Designing a nanobody against a sulfatase-modifying factor enzyme-like domain-containing protein

Target sequence: MGEKMKKLLLLIATTLLLHSENYTNSIGMEFAKIPSGSFMMGRDSNFEEGNDDELPQHQESVSSFYIQTTEVTQAQWMAVMGSNPSQFKGRTNPVEMVSWYDAKAFIEKLNAKEGTSKYYLSSEVEWEYAARAGSTTAYCFGDDEGGLGEYAWYYYNSNKQTHPVAQKRANKWGLYDMHGNVWEWTSSCDSKNYNSGCYSEGSRSLRGGCWSCDADSSRAAYRSSYSPAVRYYGGGFRVARMLD

Starting nanobody, numbered sequentially like the target: QVQLQESGGGLVQAGGSLRLSCAASGRTIIDYNMGWFRKAPGKEREFVAAIEPIGGRTYYADSVKGRFAFSRDNAKNTVYLQMNSLKPEDTAVYYCVAAIRDTRKGYNENIYDYWGQGTQVTVSS

Backbone model:
Amino acid sequence: MGEKMKKLLLLIATTLLLHSENYTNSIGMEFAKIPSGSFMMGRDSNFEEGNDDELPQHQESVSSFYIQTTEVTQAQWMAVMGSNPSQFKGRTNPVEMVSWYDAKAFIEKLNAKEGTSKYYLSSEVEWEYAARAGSTTAYCFGDDEGGLGEYAWYYYNSNKQTHPVAQKRANKWGLYDMHGNVWEWTSSCDSKNYNSGCYSEGSRSLRGGCWSCDADSSRAAYRSSYSPAVRYYGGGFRVARMLD
Amino acid sequence: QVQLQESGGGLVQAGGSLRLSCAASGRTIIDYNMGWFRKAPGKEREFVAAIEPIGGRTYYADSVKGRFAFSRDNAKNTVYLQMNSLKPEDTAVYYCVAAIRDTRKGYNENIYDYWGQGTQVTVSS
């Protein structure tokens, strides 16, 4: 058995193990199990250009959790909330035009529907850990934005709209659209940098970039924020879940 | 499709203040990277200020930093440029601009899809 075939078999085995850990809930939301570990959050200013709020790069420890493999789709949203707020209609497109409060309300109703309290909105730390999937580069796949079109819907390939989830390549942990499509609300507040407290009262973090974003805004380290009441056609979310 | 209408220009003495307004119709301003450019006689059109659609980061040309403040009022679908400590060299036609592209490169006029008709600001010495 050749070295190339051994590497292929290892990749296949690793992929099967990761997929077998996925959880699908009562309304068809698929979750990947994210391993516990530590990672370097933020950007290395020696090698990655970006904003000051991405600094300092620092180590974070993250407990294992589930995170949705895609953004919440319009079909999943409607199954819980009953109506579709989104500007760009499509059953399997991400829901957008949802505020941070709307996202929390969805999660509360999902918990009630399943008789649990385990669904939640991920922190900025959990989000970046999952998006990087072990990478230390600008994107999950490396530093070269020339590869972004394989992983993301962004300004140059989106034709000015959202697209069905999971049509691009997943990262190493089986998560889709962590770069592009829609910005994703987190539970975290906005801050001036990682050493400071909340930058402004009430603002919530958004991560990942969107269909109208340049490659720079789609970097794993890129931070954005908005008032929790804002609804934006480039903004949605994905759901996290505690382990059983 | 967004349409942009500037107002608030006029004649002001050096050291004075003006507030420019840019009212948008057709779409909400929250959807856009918004900006101001200006064109003075005999000079190339130049960047003045920009504001991102998400996060609301503002950027200013060095020549206006600390004197001008860019803000938005989502309820009125309007952005403002507060211009303080005006100088004769601020005399220009000021253009409100909008782009779908979410970018840190708001200083680059080529990113903007929509341009207002302009409003004249004249600062007398």
């Amino acid at each position: 058995m050749g070295e190339k075939m051994k590497k292929l078999l290892l990749l296949i085995a690793t992929t099967l193990l990761l997929h077998s850990e996925n959880y699908t809930n009562s309304i068809g939301m698929e979750f990947a199990k994210i391993p516990s570990g530590s990672f370097m959050m933020g950007r290395d200013s020696n090698f990655e250009e970006g904003n000051d709020d991405e600094l300092p790069q620092h180590q974070e420890s993250v407990s294992s959790f589930y995170i949705q493999t895609t953004e919440v789709t319009q079909a999943q949203w409607m199954a819980v909330m009953g109506s579709n707020p989104s500007q760009f209609k499509g059953r399997t497109n991400p829901v957008e035009m949802v505020s941070w409060y709307d996202a929390k309300a969805f999660i509360e109703k999902l918990n009630a529907k399943e008789g649990t309290s385990k669904y939640y909105l991920s922190s900025e730390v959990e989000w970046e850990y999952a998006a990087r999937a072990g990478s230390t580069t600008a994107y999950c796949f490396g530093d070269d934005e020339g590869g972004l079109g394989e992983y993301a819907w962004y300004y140059y390939n989106s034709n000015k709209q959202t697209h069905p989830v999971a049509q691009k390549r997943a990262n190493k942990w089986g998560l889709y659209d962590m770069h592009g499509n829609v910005w994703e609300w987190t539970s975290s507040c906005d801050s001036k940098n990682y050493n400071s407290g909340c930058y402004s009262e009430g603002s919530r973090s958004l991560r990942g970039g969107c269909w109208s974003c340049d490659a720079d805004s789609s970097r794993a380290a890129y931070r954005s924020s908005y008032s929790p009441a804002v609804r934006y056609y480039g903004g949605g979310f994905r759901v996290a879940r505690m382990l059983d | 499709q967004v349409q942009l209408q500037e107002s608030g220009g006029g004649l002001v003495q050096a050291g004075g203040s003006l507030r420019l307004s840019c009212a948008a119709s057709g779409r909400t301003i929250i959807d856009y990277n918004m900006g101001w450019f200006r064109k003075a006689p005999g000079k190339e059109r130049e960047f003045v200020a920009a504001i991102e659609p998400i996060g609301g980061r503002t950027y200013y040309a060095d020549s206006v930093k600390g004197r001008f403040a860019f803000s938005r009022d989502n309820a009125k679908n309007t952005v403002y440029l507060q211009m303080n400590s005006l100088k004769p060299e601020d005399t220009a036609v000021y253009y409100c601009v909008a782009a779908i592209r979410d970018t840190r490169k708001g200083y680059n006029e080529n990113i903007y899809d929509y341009w207002g008709q302009g409003t004249q600001v004249t600062v007398s010495s």

All structures and binding effects described here are predictions, not measurements, and may be mistaken.

Round 1. The change D102V replaced a CDR3 aspartate that lay against the target's Cys213 and made backbone hydrogen bonds with Ser212 and Asp214. Computed binding rose sharply, and this design became the parent, the basis for further changes. Valine kept those contacts, added packing against Ser212 and gained a backbone hydrogen bond to Ser217. Although some contacts elsewhere were lost, removing a negative charge near the target's Asp214 probably suited this site.

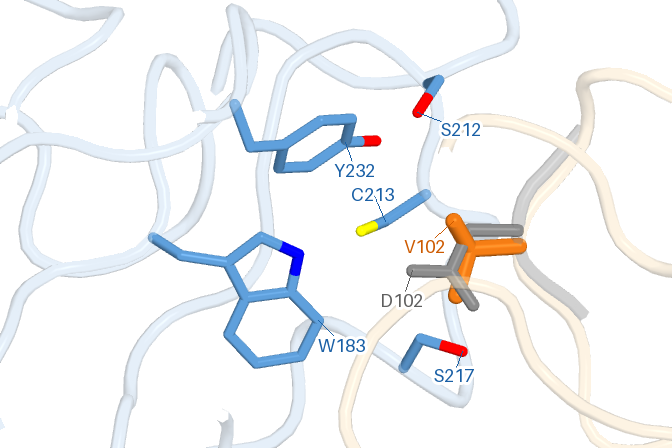
D102V, with the old side chain in gray, the new one in orange, and target residues including Trp183, Ser212, Cys213 and Ser217 in blue. Each close-up shows one of several predicted models, with close polar atoms joined by dashes; the text follows the consensus of the predictions, so the two can differ.

Round 2. R101A/R104N replaced two CDR3 arginines. Arg101 had touched the target's Tyr155 and hydrogen-bonded to Tyr156, while Arg104 had rested on Gly50 and formed a salt bridge with Asp216. The predicted effect was negative, so the parent was kept. Alanine retained only the Tyr155 contact, and asparagine offered neutral hydrogen bonds to Asn51 and Asp216 in place of the salt bridge. Either loss could have been responsible.

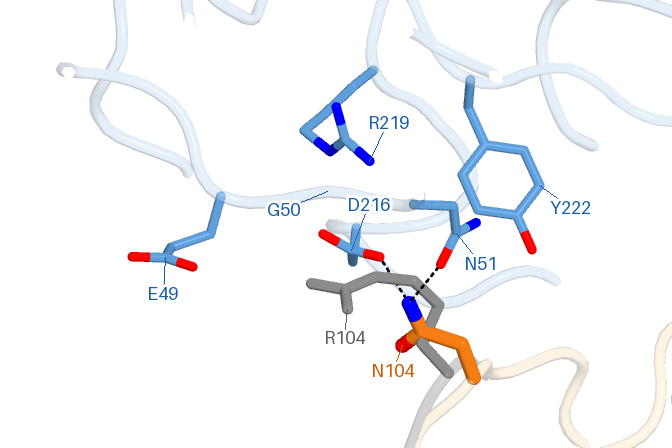
R104N beside the target's Gly50, Asn51, Asp216 and Arg219.

Round 3. I54F/R101Y introduced two aromatic rings. In CDR2, Ile54 had sat against the target's Trp183, Tyr226 and Tyr232; in CDR3, Arg101 had contacted Tyr155 and Tyr156. Computed binding went down, and the pair was dropped. Phenylalanine exchanged Trp183 for Val230, while tyrosine preserved the arginine's contacts and added Asp214. These contacts did not clearly explain the decline.

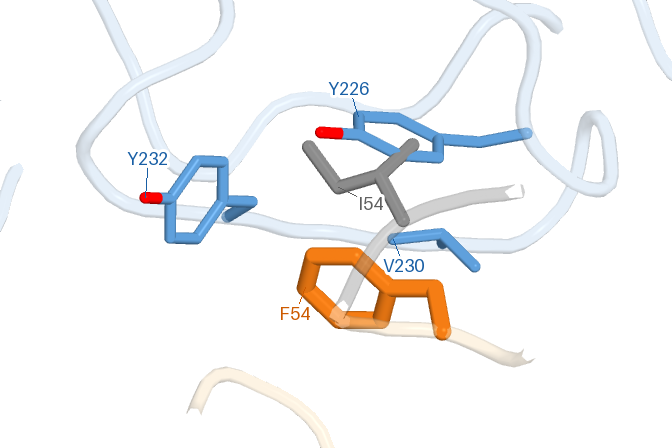
I54F near the target's Tyr226, Val230 and Tyr232, with the old binder laid onto the new pose.

Round 4. R101W altered only Arg101, the binder's link to the target's Tyr155 and Tyr156. The predicted effect was strongly negative, and the change was discarded. The complex could not be modelled reliably, so the new contacts were unknown. Tryptophan's rigid double ring may have been too bulky for a place that accommodated a flexible chain.

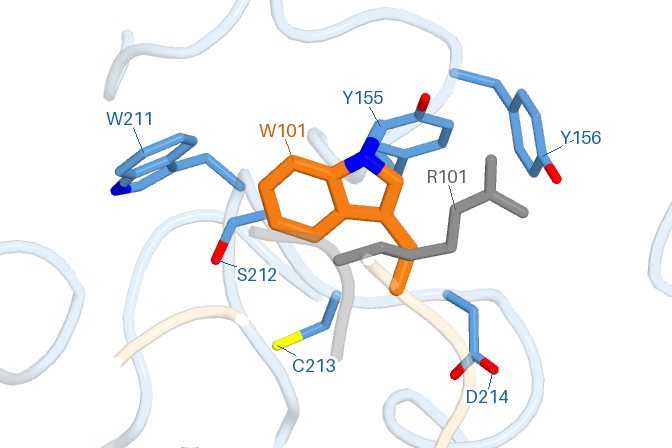
R101W with the target's Tyr155, Tyr156, Trp211 and Asp214.

Round 5. R104G removed the side chain that lay on the target's Gly50 and paired with Asp216, close to the like-charged Arg219. Computed binding fell steeply, leaving the parent in place. Glycine only grazed the target, although the binder's Lys105 now touched Asp216. The salt bridge and packing apparently outweighed any repulsion from Arg219, and glycine may also have loosened the loop.

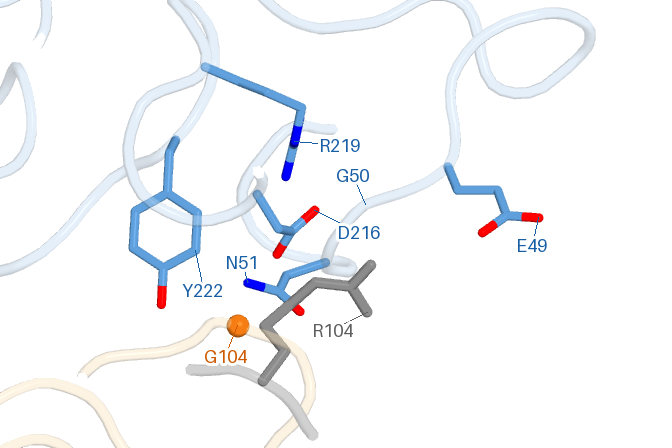
R104G near the target's Gly50, Asn51, Asp216 and Arg219.

Round 6. I54Y replaced the isoleucine that contacted the target's Trp183, Tyr226 and Tyr232. Computed binding was essentially unchanged, and the parent stayed. Tyrosine kept these partners, reached Leu206 and made a backbone hydrogen bond to Ser224. The site evidently had room for a ring, but the extra contacts brought no predicted benefit.

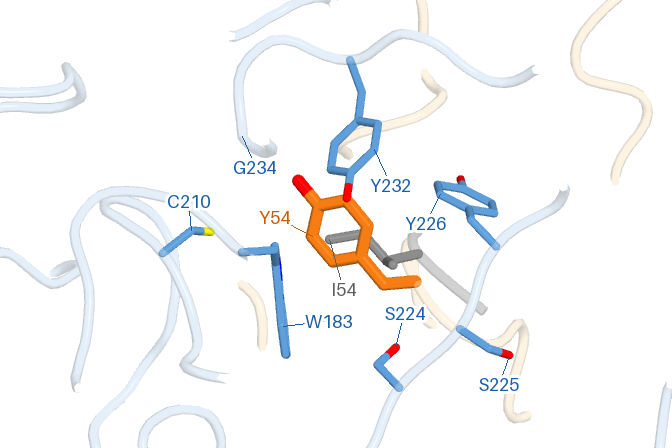
I54Y among the target's Trp183, Ser224, Tyr226 and Tyr232.

Round 7. G55K gave a side chain to a CDR2 glycine whose backbone hydrogen-bonded to that of the target's Ser225. The predicted effect was positive, and this design became the parent. Lysine lay along Ser224 and formed salt bridges with the target's Asp53 and Asp190. Its long, positively charged chain probably helped by reaching acidic groups that glycine could not engage.

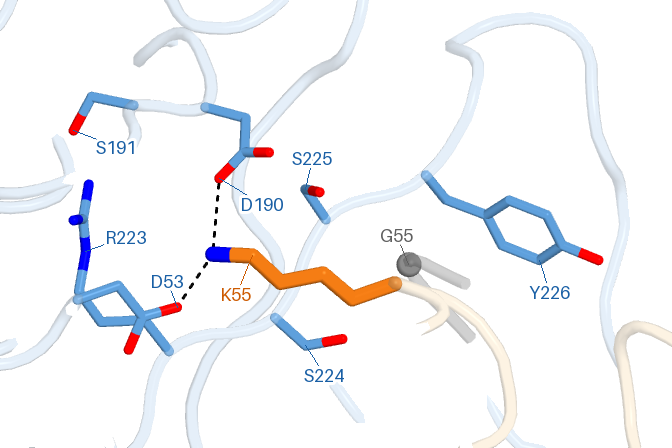
G55K with the target's Asp53, Asp190, Ser224 and Ser225.

Round 8. R101M/V102Q altered neighbors in CDR3. Arg101 had contacted the target's Tyr155 and Tyr156, and Val102 had packed against Ser212 and Cys213, with backbone bonds to Ser212, Asp214 and Ser217. Computed binding went up, and both changes entered the parent. Methionine lay against Tyr155, Tyr156 and Asp214. Glutamine kept valine's contacts and added hydrogen bonds to Trp183, Ser212 and Tyr232. A flexible nonpolar chain plausibly suited the tyrosine pair, and a neutral amide the nearby polar groups, but their contributions could not be separated.

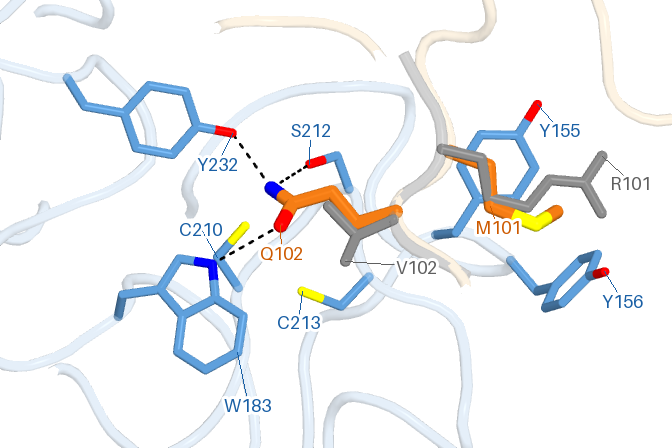
R101M/V102Q with the target's Tyr155, Tyr156, Trp183, Ser212 and Tyr232.

Round 9. I54N put a small polar residue where isoleucine had been touching the target's Tyr226 and Tyr232. The predicted effect was neutral, so the change was set aside. Asparagine contacted only Tyr226, and the binder's framework residue Asn74 lost a hydrogen bond to that tyrosine. Hydrophobic bulk at position 54 therefore seemed dispensable.

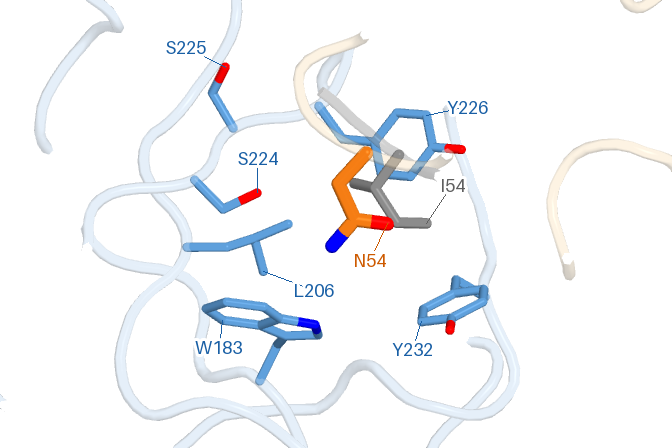
I54N near the target's Ser224, Tyr226 and Tyr232.

Round 10. D31N/P53R changed Asp31 in CDR1, which rested on the target's Tyr233, and Pro53 in CDR2, which had no consistent contact. Computed binding hardly moved, and neither change was adopted. Asparagine kept the Tyr233 contact, and Arg53 made a backbone hydrogen bond to Tyr226. Meanwhile the binder's Gln102 gained a hydrogen bond to Tyr222 but lost those to Trp183 and Ser212, so gains and losses may have cancelled.

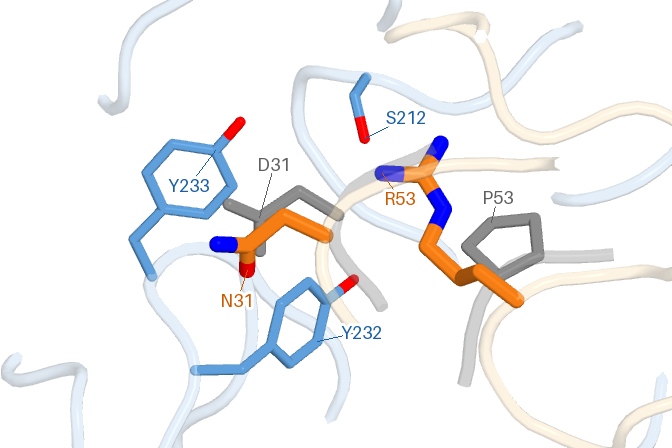
D31N/P53R with the target's Ser212, Tyr232 and Tyr233.

Round 11. R57K/Q102H replaced two well-connected residues. Arg57 in CDR2 had touched the target's Asn51, formed a salt bridge with Asp53 and hydrogen-bonded to Tyr222 and the Arg223 backbone. The Gln102 side chain had bonded to Trp183, Ser212 and Tyr232. The predicted effect was negative, and the parent was retained. Histidine preserved the backbone bonds, packed against Trp183 and bonded to Tyr222, whereas lysine merely brushed Asn51. Losing arginine's branched array of hydrogen-bond donors was a likely cost, though it was not tested alone.

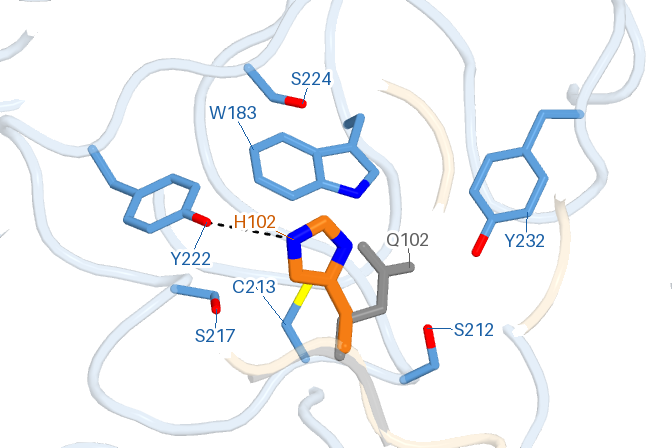
Q102H among the target's Trp183, Ser212, Cys213, Ser217 and Tyr222.

Round 12. P53R by itself replaced the binder's proline, which made no lasting contact with the target. Computed binding stayed level, and the parent stood. Arginine lay against the target's Tyr232, hydrogen-bonded to it and made a backbone bond to Tyr226. As in round 10, the binder's Gln102 traded hydrogen bonds to Trp183 and Ser212 for one to Tyr222, perhaps offsetting the gain.

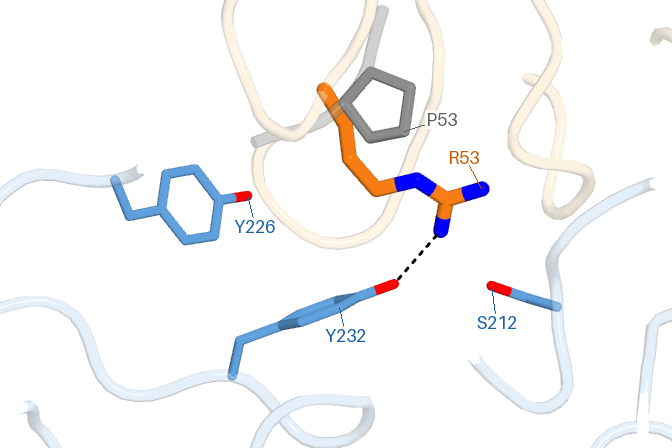
P53R beside the target's Ser212, Tyr226 and Tyr232.

Round 13. I30V/Q102Y shortened a CDR1 residue that touched the target's Tyr226 and replaced the glutamine bonded to Trp183, Ser212 and Tyr232. There was no appreciable predicted effect, and the pair was not carried forward. Valine still reached Tyr226. Tyrosine kept the backbone bonds, packed against Trp183, Cys213, Ser217 and Tyr222, and hydrogen-bonded to Ser224. Ring packing may have compensated for the amide's lost bonds.

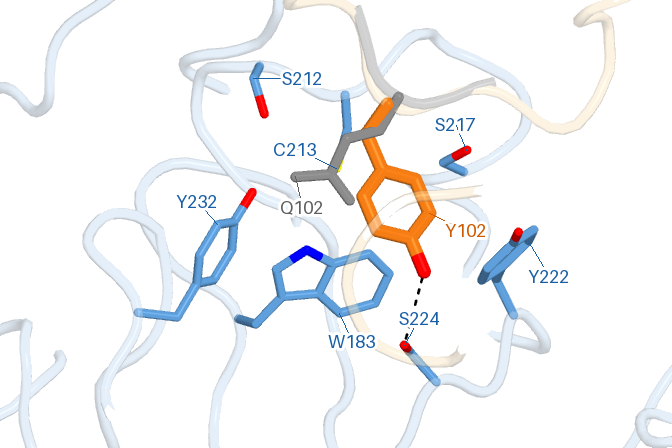
Q102Y among the target's Trp183, Cys213, Ser217, Tyr222 and Ser224.

Round 14. P53R/I54N combined changes at Pro53, which lacked a stable contact, and Ile54, which lay against the target's Tyr226 and Tyr232. Computed binding rose, making this design the parent. Arginine packed against Tyr232 and hydrogen-bonded to it, while asparagine touched Tyr226 and formed a hydrogen bond to Ser224. Each change alone had been neutral on the same parent, so they appeared to cooperate. Arginine may have taken over Tyr232, leaving the smaller neighbor free to engage Ser224.

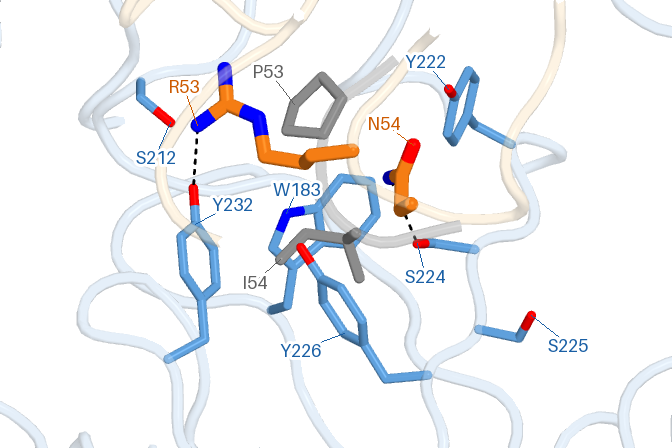
P53R/I54N with the target's Ser224, Tyr226 and Tyr232.

Round 15. I30E/R57T replaced Ile30, now against the target's Val230 and Tyr232, and Arg57, which engaged Asn51, Asp53, Tyr222 and Arg223. The predicted effect was negative, and the changes were rejected. Glutamate only skimmed Tyr226 and Val230, threonine made no persistent contact, and the binder's Lys55 lost its backbone bond to Ser225. Both a charge beside a nonpolar patch and the loss of the arginine's network could have contributed.

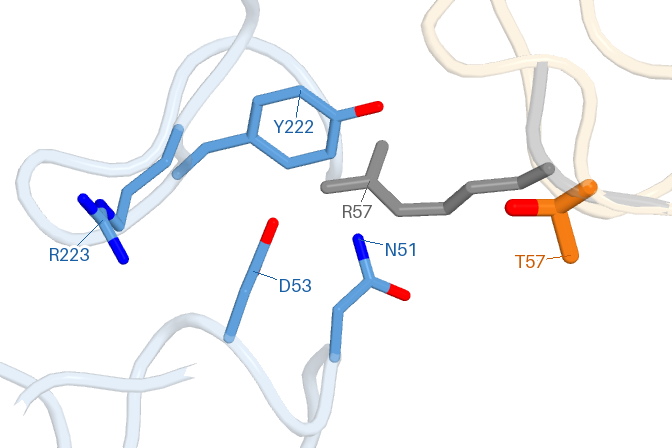
R57T near the target's Asn51, Asp53, Tyr222 and Arg223.

The best design came from round 14. It differed from the start by P53R/I54N/G55K/R101M/D102Q, with far higher computed binding and a confidently modelled interface.

Final sequence: QVQLQESGGGLVQAGGSLRLSCAASGRTIIDYNMGWFRKAPGKEREFVAAIERNKGRTYYADSVKGRFAFSRDNAKNTVYLQMNSLKPEDTAVYYCVAAIMQTRKGYNENIYDYWGQGTQVTVSS

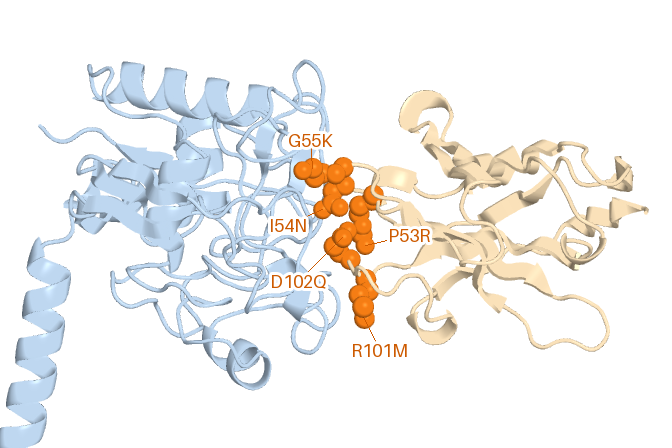
The final complex, with the target in pale blue, the binder in pale orange and the side chains that differ from the start as orange spheres.

Against this target, the predictions favored an interface carried mainly by CDR3 and CDR2. In CDR3, they favored an uncharged residue at position 102, such as glutamine, with its backbone bonded to the target's Ser212, Asp214 and Ser217. Position 101 suited a flexible chain such as methionine or arginine against Tyr155 and Tyr156, and position 104 an arginine paired with Asp216.

In CDR2, they favored Lys55 and Arg57 facing the target's acidic Asp53 and Asp190. Position 54 tolerated varied side chains, but computed binding rose only when asparagine there accompanied Arg53 on the target's Tyr232. In CDR1, a nonpolar residue at position 30 suited the patch around Tyr226, Val230 and Tyr232.

The clearest things to avoid were aspartate at 102, tryptophan at 101 and glycine at 104. Replacing Arg57, even with lysine, also looked unfavorable, although it was only tried alongside other changes. Additional contacts alone did not reliably raise predicted binding.